# Recognition of a HicB family protein by an antibody Fv

The starting design was an antibody Fv modelled against a bacterial HicB family protein, where it lay across a helix and the neighbouring strands.

Target sequence: MTYKGYTGRVEFDDEAMTFHGEVIGIRDVVTFQGKTVNELEKAFHDSVDDYLDMCKSRGEEPEKPFSGSSW

Starting design: VH: QVQLVQSGGEVKKPGASVKVSCKASGYISDKDIISWVRQAPGQGLEWMGWIVMGFGVKNYEQKFQGRVTMTTDTSTGTAYMELRSLTSDDTAVYYCARDLYDSEIDYDFVAMDVWGQGTTVTVSS VL: DIQLTQSPDSLAVSLGERATINCKSSQSLLNSDLNENVLAWYQQKPGQPPKLLIYWASRRASGVPDRFSGSGSGTDFTLTISSLQAEDVAVYYCQQNLNKTYTFGGGTKVDIK

Structure prediction before any mutation:
């Protein structure tokens, strides 16, 4: 899944009954989760937006994501 | 209104693999869930797993862990199911199905409302 | 794993009469977040894919005739065909997905008596 040039990698946790995701291709640890696919997508978008806001508030350039998707 | 169109029937030898395609005609979302279900001759329905079209996240039935791979191509709206190390017990009709989304309460994984026509896989020596 | 047991395995019903199919789950199918029992019913005619009839125990899918109704909660569920038609000759399956891991019942064949 992609948003604003960032890629999320997602797994389903069958014990917790939740989707878990991580933004890949950046050094910062940016994670997100949801119980539905819609919640997961919203959480992914929110987590990317929060990362970008954090970079702006620190006066830092956001890391550019890797070319291509998951490994 | 979406329709699911599956690839044609196949005859395989034991130990081979089969890859079945399932193409959506009409609109399909990256958030849509595709399940794979099989039915051996004269037998009931057996769920194999699901995959989310655009997210690549999947859940396989434990019986098929290690033998099945489900993938998608979002540019063509196509889901794929590959079953490896075939035996005669894998002779079946293989269906893909889209899961119903209840838009009133914004909830997924409701039930399988749109089904492909089925793909017959015969495994014989 | 959640097991579904259907009964009877087959039944024959006269045209216009009521057909009753039971599905029993090894554990409760109530999703407490939804307050719904996550059980579905499917109809399958020979040579055709399954067709969704009922979801969440009692909700009719779009285009399904009113003679089909679902009831029950927890572990015990029923599909009722109030007035059997010739086109209702099929195998009927219940299905659960409480944990996003799906299970089907063994099926019930309905024939005309």
């Amino acid at each position: 899944m992609t948003y604003k040039g960032y890629t999320g990698r997602v797994e389903f946790d069958d014990e917790a009954m939740t989707f878990h995701g991580e933004v890949i291709g950046i050094r910062d640890v940016v994670t997100f989760q949801g119980k539905t696919v819609n919640e997961l997508e919203k959480a992914f978008h929110d987590s990317v937006d929060d990362y970008l806001d954090m970079c702006k508030s620190r006066g830092e350039e956001p890391e550019k994501p890797f070319s291509g998707s998951s490994w | 209104q979406v329709q699911l169109v599956q690839s044609g029937g196949e005859v395989k030898k034991p130990g081979a693999s089969v890859k079945v395609s399932c193409k959506a005609s009409g609109y399909i979302s990256d958030k849509d869930i595709i399940s794979w279900v099989r039915q051996a001759p004269g037998q009931g329905l057996e769920w194999m797993g699901w995959i989310v079209m655009g997210f690549g996240v999947k859940n396989y039935e434990q019986k098929f862990q290690g033998r099945v791979t489900m993938t998608t191509d979002t540019s063509t709206g196509t889901a794929y199911m590959e079953l490896r190390s075939l035996t005669s017990d894998d002779t079946a009709v293989y269906y893909c199905a889209r899961d119903l989304y209840d838009s009133e309460i914004d909830y997924d994984f409701v039930a399988m409302d749109v089904w492909g026509q089925g793909t017959t896989v015969t495994v014989s020596s | 794993d959640i097991q579904l047991t259907q009964s009877p395995d087959s039944l024959a019903v006269s045209l216009g009469e009521r057909a009753t199919i039971n599905c029993k789950s090894s554990q409760s199918l109530l999703n407490s977040d939804l307050n719904e029992n996550v059980l579905a019913w499917y109809q399958q005619k020979p040579g055709q894919p399954p067709k969704l009839l009922i979801y969440w125990a009692s909700r009719r899918a779009s285009g399904v005739p009113d003679r089909f109704s679902g009831s029950g909660s927890g572990t015990d569920f029923t599909l009722t065909i109030s007035s059997l038609q010739a086109e209702d000759v099929a195998v009927y399956y219940c299905q659960q997905n409480l944990n996003k891991t799906y299970t089907f019942g063994g099926g019930t064949k309905v024939d005309i008596k």

Every structure and outcome here came from computational prediction, with no laboratory measurement. Binder residues carry H: for the heavy chain or L: for the light chain, target residues have no prefix, and numbering is sequential along each chain.

CDR-H2 met a largely nonpolar surface, with H:F55 against M1, V37, L40 and E41, and H:W50 and H:V57 against F12 and F19. CDR-H3 reached the start of the helix, where H:D108 hydrogen-bonded to the V37 backbone. In CDR-H1, H:K31 formed a salt bridge with E41, while the light chain touched F12, M17 and K35.

Each round altered the working design, meaning the best so far, and was judged against it. Substitutions were carried forward only when predicted binding improved.

## The helix face and the neighbouring strands

Round 1 made H:Y101F in CDR-H3, removing the hydroxyl of a tyrosine that hydrogen-bonded to N38. Predicted binding was essentially unchanged. The phenylalanine only grazed N38, which suggested that the hydrogen bond had contributed little.

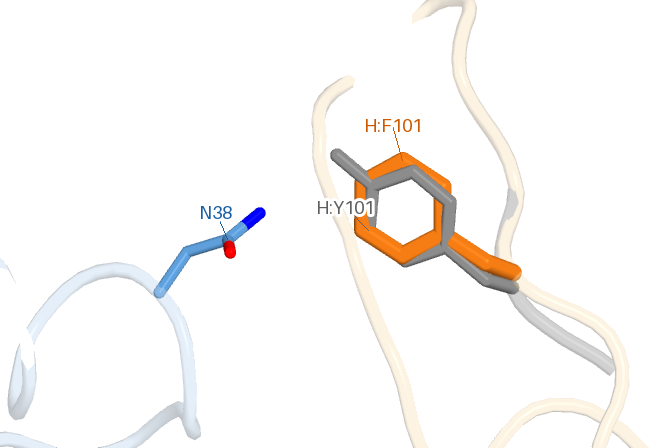
H:Y101F beside target N38, with the old side chain in gray, the new one in orange and the target in blue. In every panel, a dashed line is a polar contact in that particular model; only those that persist from model to model count as bonds in the text.

Round 2 introduced H:G54P/H:F55V in CDR-H2. The glycine had brushed M1, and the phenylalanine had rested against M1, V37, L40 and E41. The pair was predicted to impair binding. The variant could not be placed reliably, so contacts offered no explanation. Proline might have strained the loop, or valine might have been too small to replace the ring.

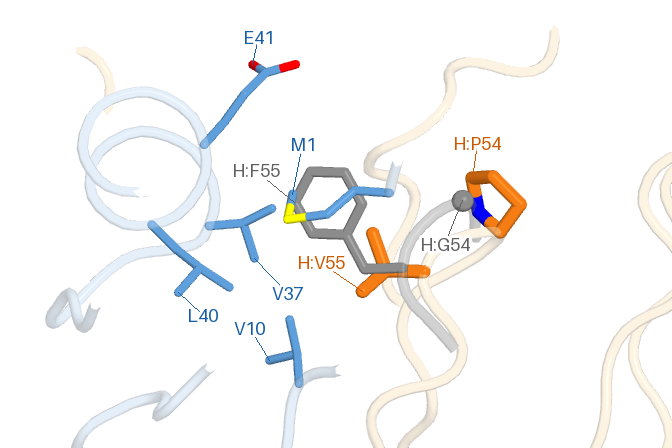
H:G54P/H:F55V with target M1, V10, V37, L40 and E41.

In round 3, L:N99A shortened a CDR-L3 residue that lay against M17. Predicted binding stayed about the same. Alanine still reached M17, so this contact apparently had no need of the amide.

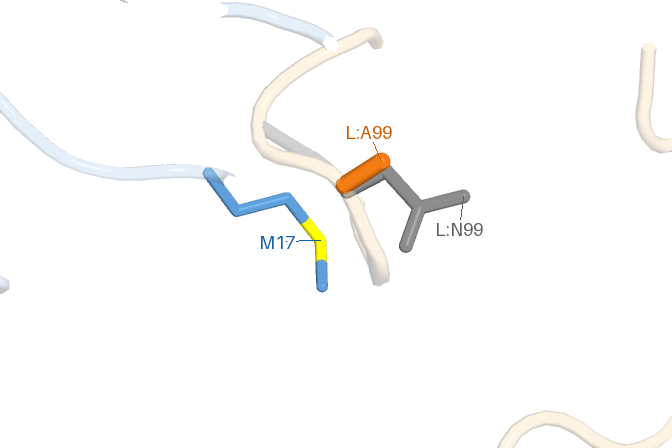
L:N99A beside target M17.

Round 4 combined H:K31L/H:Y101K. The lysine had touched V37, hydrogen-bonded to N38 and paired with E41, while the tyrosine had also bonded to N38. The variant was expected to be a stronger binder and became the working design. H:L31 lay against V37 and E41, and H:K101 only skimmed V37. Elsewhere, H:D30 reached M1, H:G54 formed a backbone-to-backbone hydrogen bond with M1, and H:F55 reached V10, while H:Y107 left T36. Leucine may have suited the nonpolar surface around V37 better than lysine, although neither substitution was tested alone.

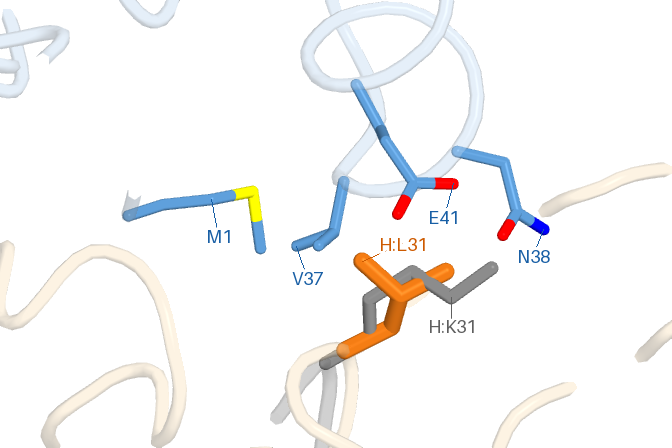
H:K31L with target M1, V37, N38 and E41.

## The start of the helix and the patch around F12

Round 5 replaced two CDR-H3 aspartates through H:D106L/H:D108K. H:D106 had hydrogen-bonded to T36 and N38, close to the like charge of E39. H:D108 had touched T36 and V37 and bonded to the V37 backbone. Predicted binding was greatly reduced, and no dependable pose emerged. The first turn of a helix exposes backbone NH groups that often welcome a carboxylate, so removing both acids plausibly spoiled that match.

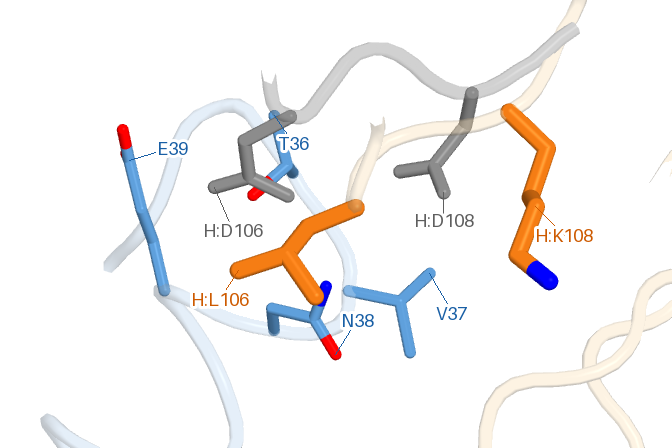
H:D106L/H:D108K laid onto the earlier design's pose, with target T36, V37, N38 and E39.

Round 6 altered both chains with H:K58T/L:K100M. The heavy-chain lysine had only grazed F12, whereas the light-chain lysine had lain against F12 and M17. Predicted binding improved, and both substitutions were kept. Each new residue made the same contacts as its predecessor. Methionine may have suited these nonpolar neighbours by offering a long side chain without a charge, but its effect could not be separated from that of the threonine.

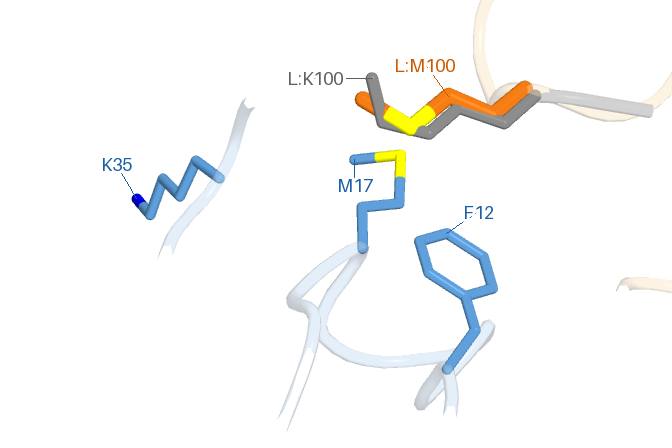
L:K100M with target F12, M17 and K35.

In round 7, H:L31V/H:D108Q changed the leucine against V37 and E41 and the aspartate against T36 and V37. A much weaker binder was predicted. Valine kept the leucine's partners, and glutamine hydrogen-bonded to the backbone of V37 and N38. H:Y107 reached T36 and H:F109 reached V37, but H:D106 lost T36 and H:V52 lost F19. The longer, neutral glutamine may have displaced its neighbours, though valine could have shared the blame.

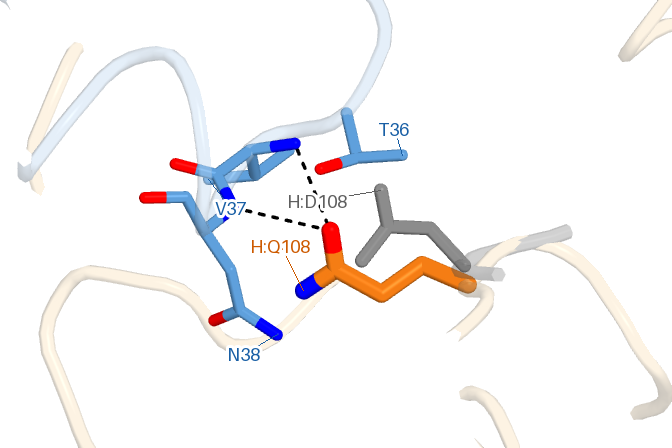
H:D108Q with target T36, V37 and N38.

Round 8 tested H:I33L/H:V57M. The CDR-H1 isoleucine had touched V37, and the CDR-H2 valine had sat against V10, E11, F12 and F19. The pair was predicted to impair binding severely. No trustworthy pose was available to show why. Both replacements were hydrophobic, so the shape of a beta-branched side chain may have mattered at one or both sites.

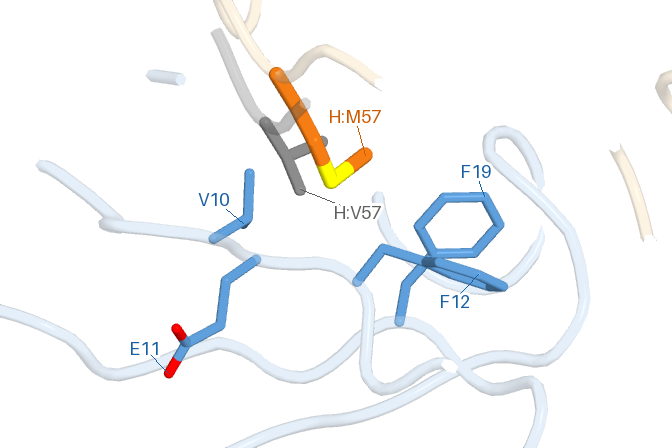
H:V57M with target V10, E11, F12 and F19.

Round 9 made H:D108I alone, replacing the aspartate that touched T36 and bonded to the V37 backbone. Predicted binding was sharply reduced. Isoleucine retained only T36, while H:D106 lost T36 and H:V52 lost F19. A hydrocarbon side chain cannot accept a hydrogen bond, so it probably left the start of the helix without a suitable partner.

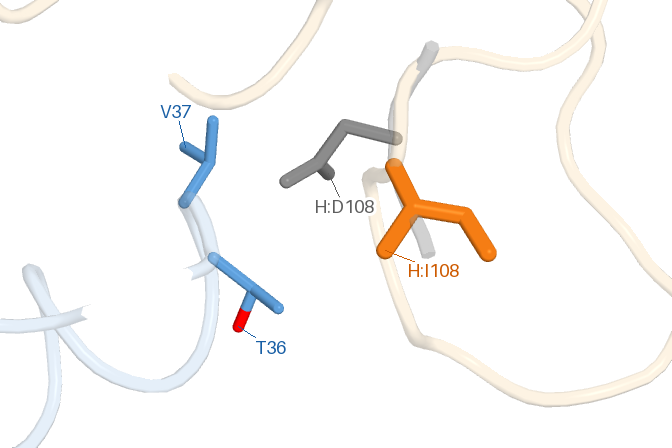
H:D108I beside target T36 and V37.

## The nonpolar surface around L40 and the CDR-H3 loop

In round 10, H:F55W enlarged the ring that by then contacted M1, V10, L40, E41 and F44. The variant was expected to be a far weaker binder. Tryptophan kept M1, V10 and L40 but exchanged E41 and F44 for F19 and V37. H:D106 also moved away from E39. The larger ring apparently could not settle where phenylalanine had.

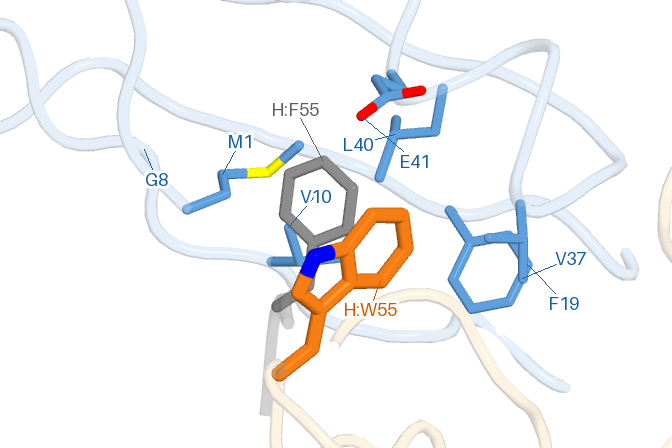
H:F55W with target M1, V10, F19, V37, L40 and E41.

Round 11 paired H:D30N/H:D108I, changing one aspartate against M1 and another against T36 and V37. Predicted binding fell steeply. Asparagine preserved the M1 contact, while isoleucine again touched only T36 and lacked the backbone bond. Given round 9, H:D108I seemed sufficient to explain the loss.

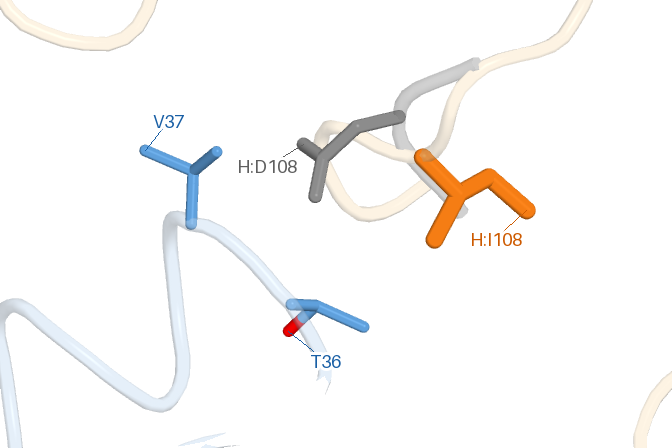
H:D108I with target T36 and V37.

Round 12 introduced H:N59G/H:D108Q, removing a CDR-H2 side chain that touched F12 and replacing the aspartate bonded to V37. These substitutions were predicted to impair binding greatly. Glycine had no lasting target contact, and glutamine touched V37 but hydrogen-bonded to N38. Although H:Y107 gained T36, H:I33 lost V37, H:V52 lost F19 and H:D106 lost its bond to T36. Disruption at both the strands and the helix could have contributed.

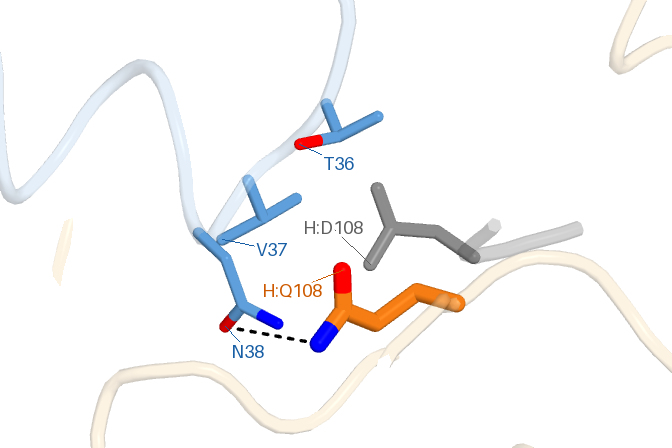
H:D108Q beside target T36, V37 and N38.

In round 13, H:D99T replaced a CDR-H3 aspartate that made no consistent contact with the target. The substitution was predicted to improve binding and entered the working design. Threonine made no consistent contact either, and H:F109 lost F19, so the contacts did not explain the gain. An indirect effect on loop shape or charge was possible.

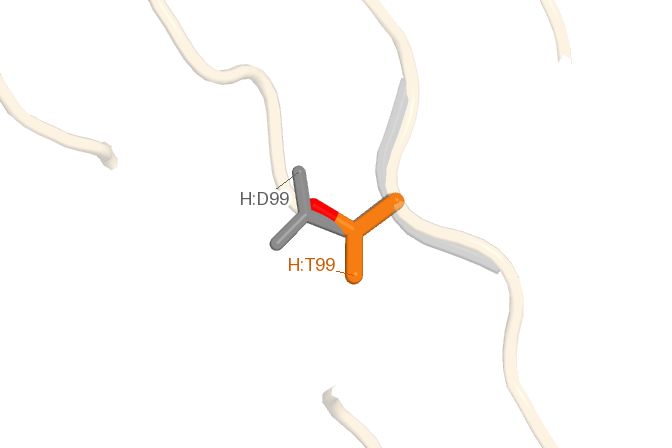
H:D99T, with no target residue near enough to be drawn.

Round 14 made H:I28T/H:F55Y. The CDR-H1 isoleucine had no stable target partner, while the phenylalanine lay against M1, V10, L40, E41 and F44. Predicted binding was reduced. Threonine remained unengaged and tyrosine kept the ring's partners. H:L31 gained N38, but H:G54 lost its backbone bond to M1. The added hydroxyl may have been awkward in these nonpolar surroundings, though an effect of H:I28T could not be excluded.

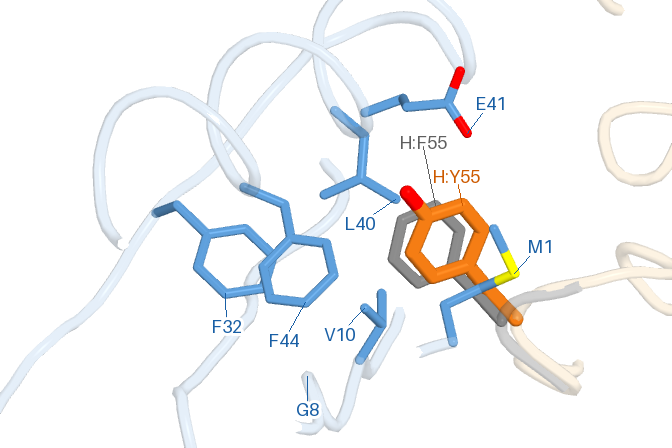
H:F55Y with target M1, V10, F32, L40, E41 and F44.

Round 15 combined H:F55M/H:D108N, replacing that same ring and the aspartate against T36 and V37. A much weaker binder was expected. Methionine touched M1, V37 and L40, and asparagine only brushed V37 and N38. H:Y107 and H:F109 picked up contacts, while H:D106 lost T36 and H:V52 lost F19. Both the nonpolar packing and the hold on the helix backbone appeared to have suffered.

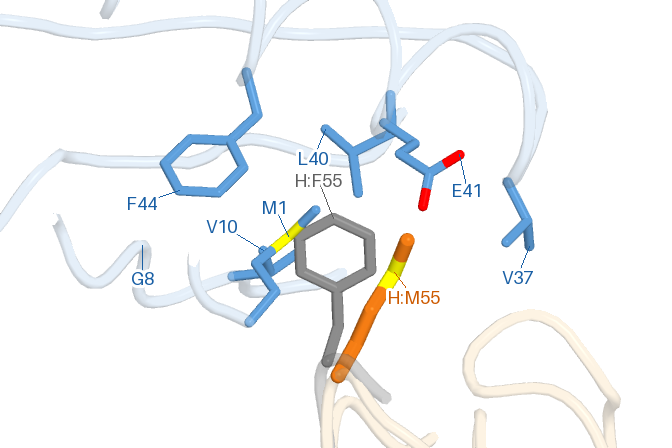
H:F55M with target M1, V10, V37, L40, E41 and F44.

In round 16, H:I33D/H:D108N changed the isoleucine that touched V37 and the aspartate bonded to its backbone. Predicted binding was greatly reduced. H:D33 made no lasting contact, although H:N108 retained the backbone bond, and F19 met H:F109 in place of H:V52. The cause might have been the loss of nonpolar cover for V37, the loss of charge at H:108, or both.

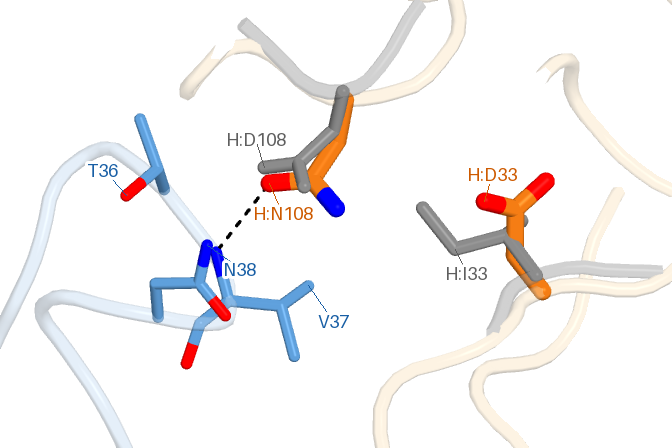
H:I33D/H:D108N with target T36, V37 and N38.

Round 17 tested H:F55M alone, at the ring contacting M1, V10, L40, E41 and F44. It was predicted to impair binding. Methionine gained V37 but gave up V10, E41 and F44, while H:I33 lost V37 and H:G54 lost its bond to M1. A flexible chain probably filled this space less well than a flat ring. The loss was smaller than in round 15, implying that H:D108N had added harm there.

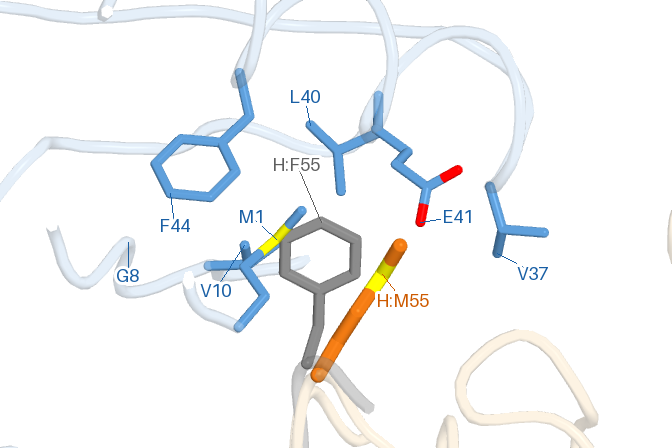
H:F55M beside target M1, V10, V37, L40, E41 and F44.

Round 18 introduced H:D108T/L:N99H, at the aspartate against T36 and V37 and the asparagine against M17. The variant was expected to be a weaker binder. Histidine still touched M17, and threonine kept V37 and its backbone bond but lost T36. H:L31 gained N38 and H:F109 gained F19. A neutral hydroxyl may have been only a partial replacement for the carboxylate, although the histidine's share was unknown.

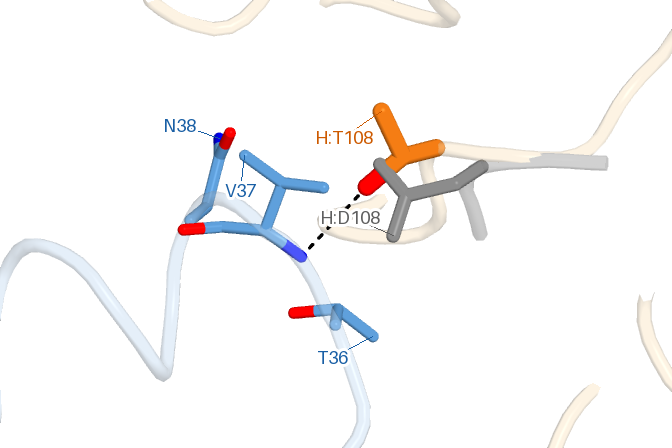
H:D108T with target T36, V37 and N38.

## The interface as a whole

The best design overall was the one reached in round 13, carrying H:K31L/H:K58T/H:D99T/H:Y101K/L:K100M. Its predicted binding was greatly improved over the start, and its interface was modelled with moderate confidence.

Final design: VH: QVQLVQSGGEVKKPGASVKVSCKASGYISDLDIISWVRQAPGQGLEWMGWIVMGFGVTNYEQKFQGRVTMTTDTSTGTAYMELRSLTSDDTAVYYCARTLKDSEIDYDFVAMDVWGQGTTVTVSS VL: DIQLTQSPDSLAVSLGERATINCKSSQSLLNSDLNENVLAWYQQKPGQPPKLLIYWASRRASGVPDRFSGSGSGTDFTLTISSLQAEDVAVYYCQQNLNMTYTFGGGTKVDIK

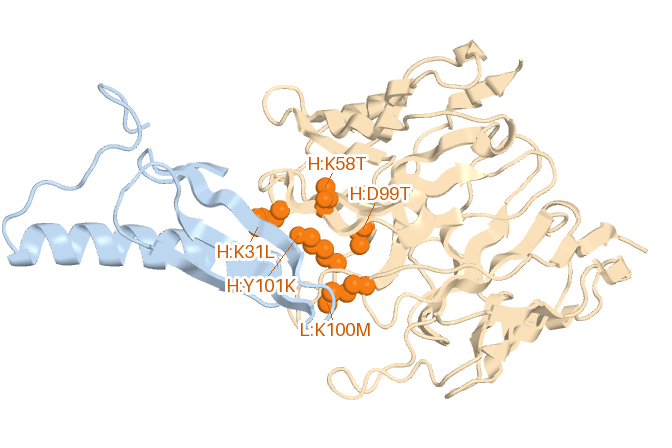
The whole final complex, with the target in pale blue, the binder in pale orange and side chains that differ from the start as orange spheres.

The predictions favored two anchors. One was phenylalanine at H:55, against M1, V10, L40, E41 and F44, where tryptophan and methionine each reduced predicted binding, as did pairs containing tyrosine or valine. The other was aspartate at H:108, bonded to the V37 backbone, with H:D106 engaging T36 and N38 alongside. Every variant lacking H:D108 fared worse, even when the backbone bond survived, which suggested that both its short reach and its negative charge mattered.

Around these anchors, the favored design placed nonpolar side chains against nonpolar target residues: H:L31 and H:I33 at V37, H:W50, H:V52 and H:V57 around F19, and L:M100 at F12 and M17. That guidance rested on contacts and paired substitutions and was less certain. Threonine was preferred to aspartate at H:99, while H:101 and L:99 tolerated some change. The predictions therefore favored keeping this close nonpolar fit while avoiding a reshaped ring at H:55 or a neutral or positive side chain at H:108.